The target is a putative pre-16S rRNA nuclease from the Parcubacteria group. Its site spans helices, strands and neighbouring loops, and the binder is a helical miniprotein of 63 residues.

Target sequence: MKYLGIDYGTKRVGLAVVPEGGTMAFPLYVIVNSSSLVDDIVAICAKERVSTIVIGNSLNNSNEPNPLMKKVIPFADALKDKTGLPIEFMNEAFSSREAMHLQGDNAMNDASAAAIVLQSYLDSIQPDFFESLDDE

Starting binder: MSPWEEAQELVREMVRTGSLRAVKEQYDETREFVRRYMPYSDEDADEIAIQVLGAQVLRYLQQ

Computed backbone of the complex, before any changes:
């Protein structure tokens, strides 16, 4: 596997992968955001042979800080320190993630959110799936 | 119905009818990956695949 996508949440963290040679993100795990979170993800990176980590970056308007990013930044730094892997951030519009969290707070939604974040990153560096279908 | 729910229903219709082969193929691959590697039922794997593809549809339409 090549890419690991992370949707950081205060209660749970969703993980997704792009298989080696693949072009699509798949949901992989949902884990508890505990004191062992970084070590848990480091172990997953080794097990799944991850080469790049992608973390969702939740943006507010420029006038207000996003409190979640205060936790995400040190988390990303610790992952970089322990894995030596490149960390990429993917800016994602809130609409899909926000709508999904409003549908319910469950592990299945967290798994899908991580896959959505990772797929958005892939679409930014390759043709969007539906854009390539729209050539007709 | 919300735009999120509408996107999911569109994906369900495309998968059911096979009207876009690439969508059907992506749905099948996502579903099989979830079923094989995650502790979800077949029904939950279907729903996860619909959610992922639905988000791509919604994102595309909002651009």
């Amino acid at each position: 596997m090549k890419y690991l996508g992370i949707d950081y949440g205060t209660k749970r963290v969703g993980l997704a992968v792009v298989p080696e040679g693949g072009t699509m993100a798949f949901p992989l795990y949902v884990i508890v955001n505990s004191s062992s979170l970084v070590d848990d993800i480091v172990a997953i990176c080794a097990k799944e042979r991850v080469s790049t980590i992608v973390i969702g970056n939740s943006l507010n308007n420029s006038n207000e800080p996003n409190p979640l990013m205060k936790k995400v930044i040190p988390f990303a730094d610790a992952l970089k320190d322990k894995t030596g892997l490149p960390i990429e951030f993917m800016n994602e519009a809130f609409s899909s993630r926000e709508a999904m969290h409003l549908q319910g707070d469950n592990a299945m939604n967290d798994a899908s959110a991580a896959a959505i974040v990772l797929q958005s990153y892939l679409d930014s560096i390759q043709p969007d799936f539906f854009e390539s279908l729209d050539d007709e | 119905m919300s735009p999120w729910e509408e996107a999911q229903e569109l994906v369900r219709e495309m998968v059911r009818t096979g009207s876009l082969r690439a969508v059907k193929e992506q749905y099948d691959e996502t579903r099989e990956f979830v079923r094989r590697y995650m502790p979800y039922s077949d029904e939950d794997a279907d729903e996860i695949a619909i959610q992922v593809l639905g988000a791509q549809v919604l994102r595309y339409l909002q651009q």

All structures and effects on binding are computed predictions, plausible but unmeasured. Each variant mutates the parent sequence, meaning the best binder so far, and its mutations are carried forward only if it comes out ahead.

## Variant 1

What does Glu47Lys + Gln56Leu do in the binder's third helix?

Result: A predicted loss. One mutation reverses a charge and the other removes a polar group, but neither parent nor variant is placed reliably on the target, so contacts offer no explanation.

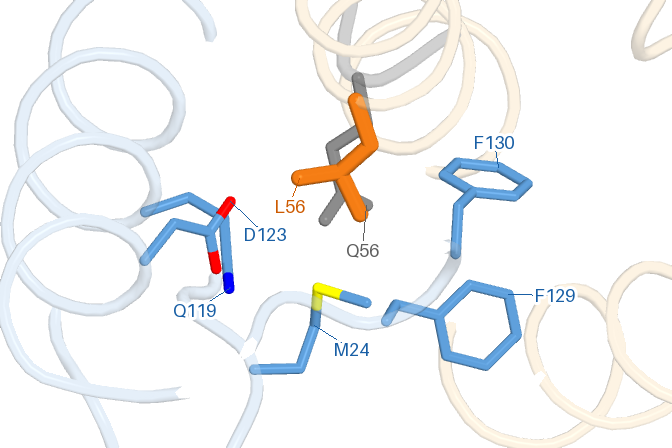
Gln56Leu, with the old side chain gray, the new one orange, and target residues including Gln119, Asp123 and Phe129 blue. In every panel, a dashed line is a polar contact in that particular model; a bond that most other predictions lack is treated as absent in the text.

## Variant 2

How does Ala55Phe, in the same helix, fare?

Result: It comes out behind in the prediction. The side chain is much bulkier, but the binding geometry remains too uncertain to identify a cause.

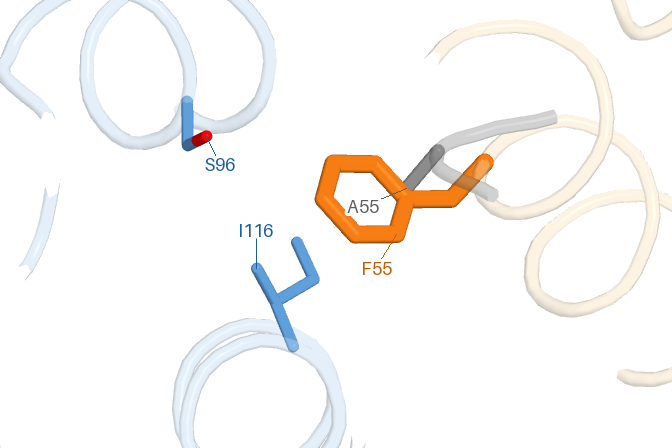
Ala55Phe with target Ser96 and Ile116.

## Variant 3

What about Gln26Met + Arg59Lys, in the second and third helices?

Result: The pair is predicted to be deleterious. There are still no dependable contacts, and the two effects cannot be separated.

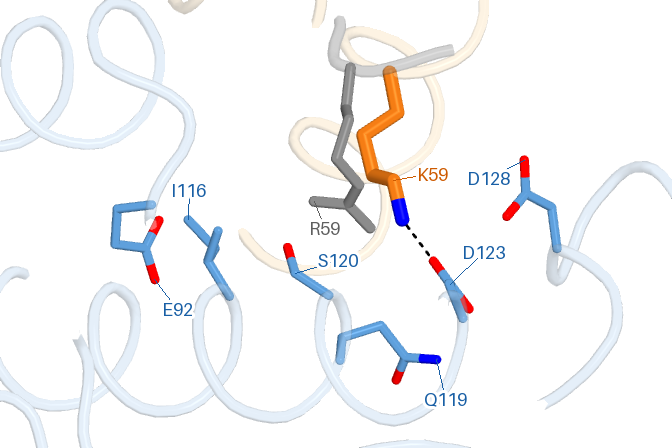
Arg59Lys with target residues including Ser120 and Asp123.

## Variant 4

What happens with Gln56Arg?

Result: A predicted gain, giving a new parent sequence. The binder now has a well-defined placement, with Arg56 lying against target Gln119, Phe129 and Phe130 and forming a salt bridge to Asp123. That charge pairing, unavailable to glutamine or leucine, probably helps anchor the third helix.

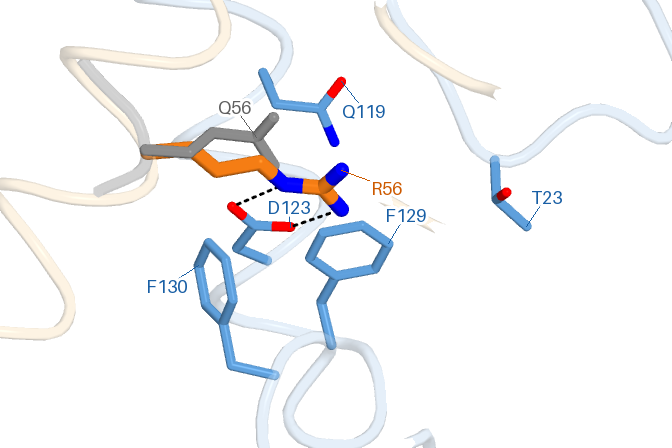
Gln56Arg with target Thr23, Gln119, Asp123, Phe129 and Phe130.

## Variant 5

What is the effect of Phe33Gln in the second helix?

Result: It is predicted to be deleterious. Phenylalanine touches target strand residues Phe26 and Leu28, whereas glutamine keeps only Phe26. A polar amide seems a poorer match for this hydrophobic patch.

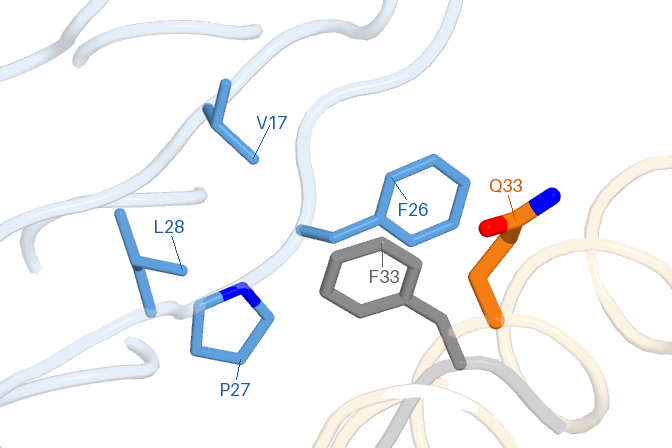
Phe33Gln with target Val17, Phe26, Pro27 and Leu28.

## Variant 6

How does Glu47Ala compare?

Result: It is predicted to be neutral and is not kept. Glutamate rests against target Met108 while alanine makes no consistent contact, suggesting that this interaction contributes little.

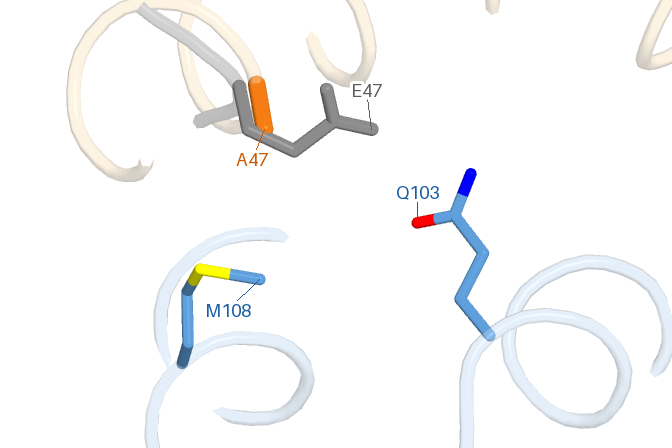
Glu47Ala with target Gln103 and Met108.

## Variant 7

What does Asp44Glu do early in the third helix?

Result: It comes out ahead in the prediction and joins the parent sequence. Both acidic side chains touch target Met108, and binder Arg59 loses a hydrogen bond to target Ser120, so the contacts do not explain the gain.

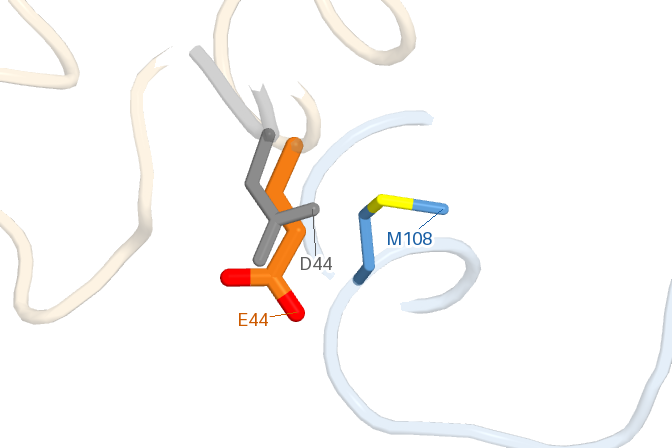
Asp44Glu with target Met108.

## Variant 8

What follows from Trp4Tyr + Tyr40Phe, in the first helix and a loop?

Result: The pair is predicted to be beneficial, and both are kept. Tyr4 retains target Ala99 and Met100 and adds Ser96. Position 40 keeps target Met108 and trades a hydrogen bond to the Ala107 backbone for nonpolar contact with Ala107 and Ala111. Binder Ala22, Gln51 and Val52 also pick up target Leu133, Met100 and Ser112, respectively. A closer fit may be responsible, though neither mutation can be credited alone.

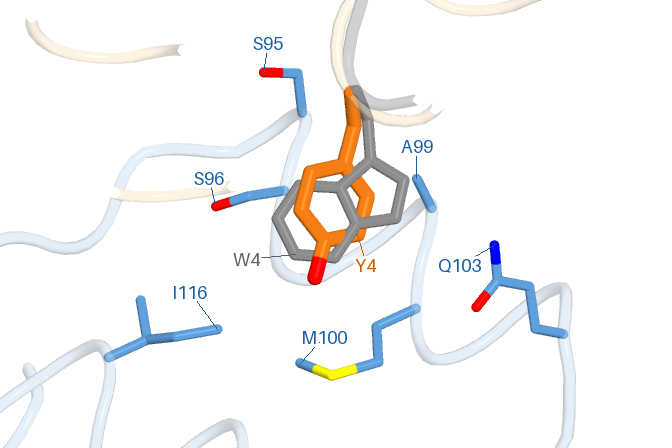
Trp4Tyr with target residues including Ser96, Ala99 and Met100.

## Variant 9

How does the binder respond to Arg56His?

Result: A large predicted loss. Histidine still meets target Gln119 and exchanges Phe129 for Phe130, but the Asp123 salt bridge disappears, plausibly because histidine is shorter and mostly uncharged. Binder Gln26 also loses its hydrogen bond to target Gln119.

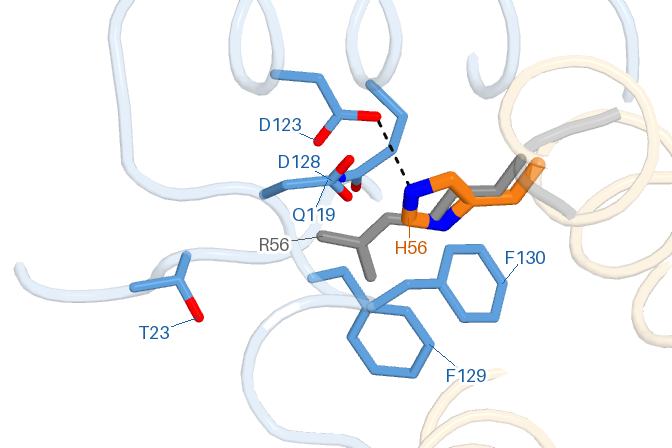
Arg56His with target residues including Gln119, Asp123, Phe129 and Phe130.

## Variant 10

What about Val52Leu, midway along the third helix?

Result: It falls far behind in the prediction. Contact shifts from target Ser112 and Ala115 to Ala115 and Ile116. Binder Ala22 loses target Leu133, and binder Gln26 its hydrogen bond to target Gln119, suggesting that the longer side chain unsettles the neighbouring helix.

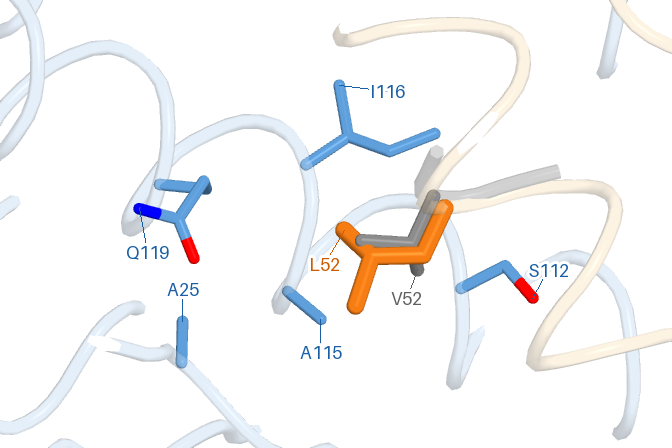
Val52Leu with target residues including Ser112, Ala115 and Ile116.

## Variant 11

What does Arg21Lys + Thr30Trp do in the second helix?

Result: It is predicted to be strongly deleterious. In the parent sequence, Arg21 grazes target Glu136 and Thr30 sits against target Phe26; the variant has no reliable placement. Crowding by tryptophan is plausible, but neither mutation is tested alone.

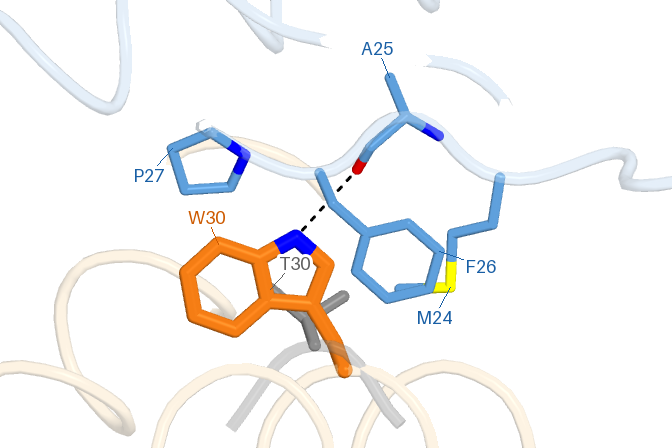
Thr30Trp with target Met24, Ala25, Phe26 and Pro27.

## Variant 12

How does Leu53Val, in the third helix, fare?

Result: A predicted gain, so it is carried forward. Neither side chain consistently touches the target, and binder Ala22 and Val57 lose target Leu133 and Phe130, respectively. The contacts leave the gain unexplained; it may arise within the binder's own fold.

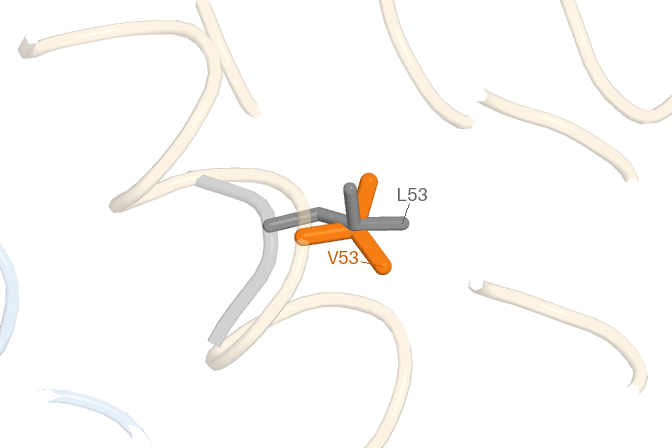
Leu53Val, with no target residue near enough to draw.

## Variant 13

What happens with Ala55Gly?

Result: The prediction shows a large loss. Alanine sits against target Ile116, while glycine only brushes Ile116 and Ser96, and binder Phe40 loses target Ala111. Removing the methyl group probably costs both packing and helix stability.

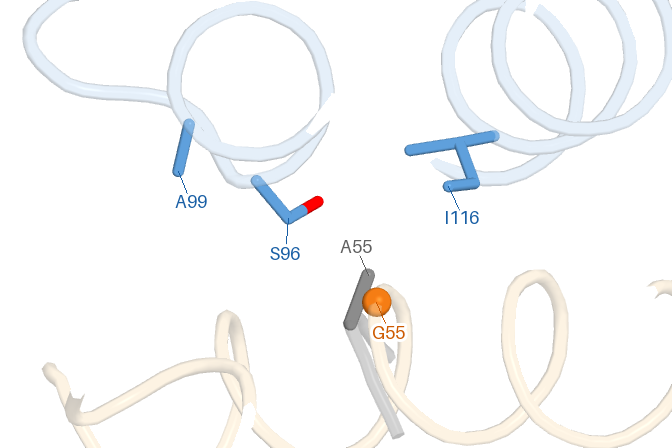
Ala55Gly with target Ser96, Ala99 and Ile116.

## Variant 14

What is the effect of Ile48Leu + Tyr60His in the third helix?

Result: The pair comes out far behind in the prediction. Position 48 still meets target Met108, and position 60 target Phe130 and Leu133. Binder Phe40 loses target Ala111, while binder Gln8 gains a hydrogen bond to target Gln103. These modest shifts hardly explain the loss, which could stem from either mutation.

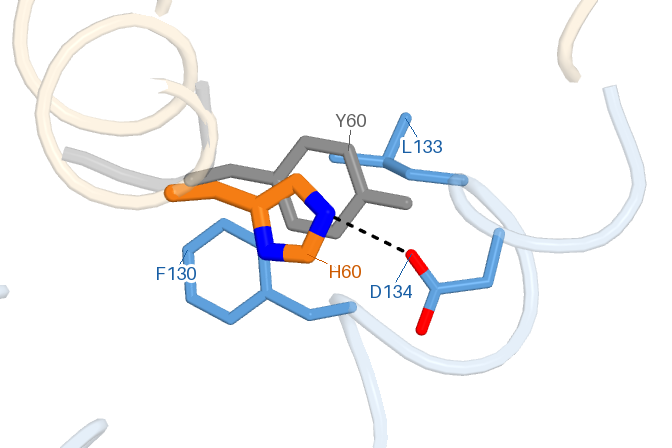
Tyr60His with target Phe130, Leu133 and Asp134.

## Variant 15

What about Ala22Phe, early in the second helix?

Result: A large predicted loss. Alanine touches target Phe129, whereas the ring meets Leu133 instead. Binder Arg59 gains a hydrogen bond to target Ser120, but binder Gln26 loses its bond to target Gln119. The added bulk may displace the helix.

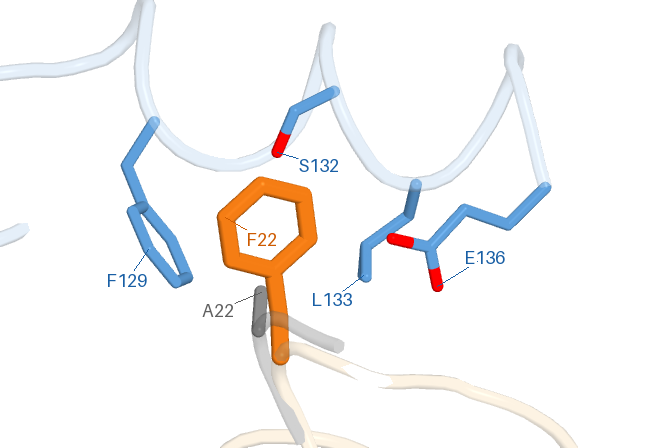
Ala22Phe with target Phe129, Ser132, Leu133 and Glu136.

## Variant 16

How does Phe33Ser compare?

Result: It is predicted to be strongly deleterious, although binder Ala22 regains target Leu133. Like glutamine, serine keeps target Phe26 but loses Leu28, again suggesting that this patch suits a large hydrophobic partner.

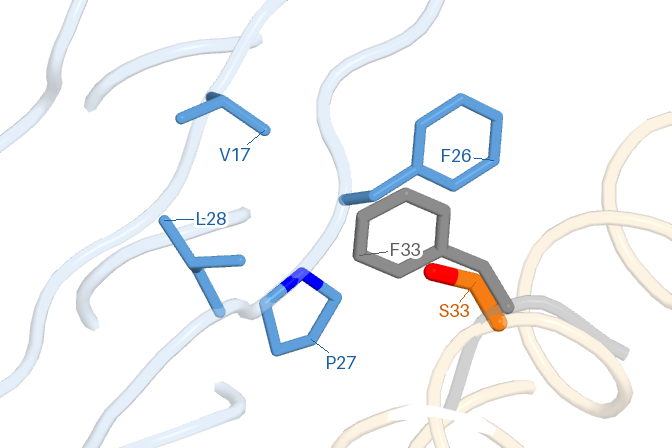
Phe33Ser with target Val17, Phe26, Pro27 and Leu28.

## The overall best

Variant 12 is the best design, far ahead of the start in the prediction. It carries Trp4Tyr + Tyr40Phe + Asp44Glu + Leu53Val + Gln56Arg.

Final binder: MSPYEEAQELVREMVRTGSLRAVKEQYDETREFVRRYMPFSDEEADEIAIQVVGARVLRYLQQ

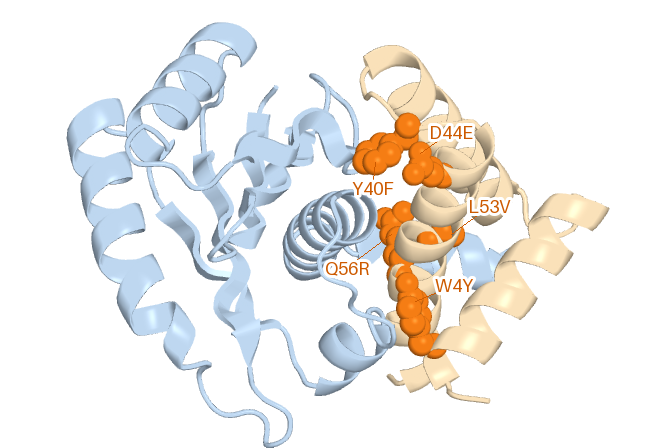
The final complex, with the target pale blue, the binder pale orange and side chains that differ from the start as orange spheres.

## What does this target want from a binder?

The predictions favor a long, positive side chain at binder position 56, where arginine pairs with target Asp123, as does binder Arg59. They also favor a large hydrophobic residue at 33, where phenylalanine covers target Phe26 and Leu28. Binder Tyr4 and Phe40, favored as a pair, cover the patches around target Met100 and Met108, while binder Tyr60 lies against target Phe130 and Leu133.

Compact nonpolar side chains suit the spaces between: Ala22 against target Phe129, Val52 against target Ser112 and Ala115, and Ala55 against target Ile116. Binder Glu44 and Val53 are preferred without a clear explanation from contacts.

The predictions disfavor polar residues at 33, histidine at 56, glycine at 55 and extra bulk at 22, 52 or 55. Several large losses coincide with breaking the hydrogen bond from binder Gln26 to target Gln119, so it appears worth preserving.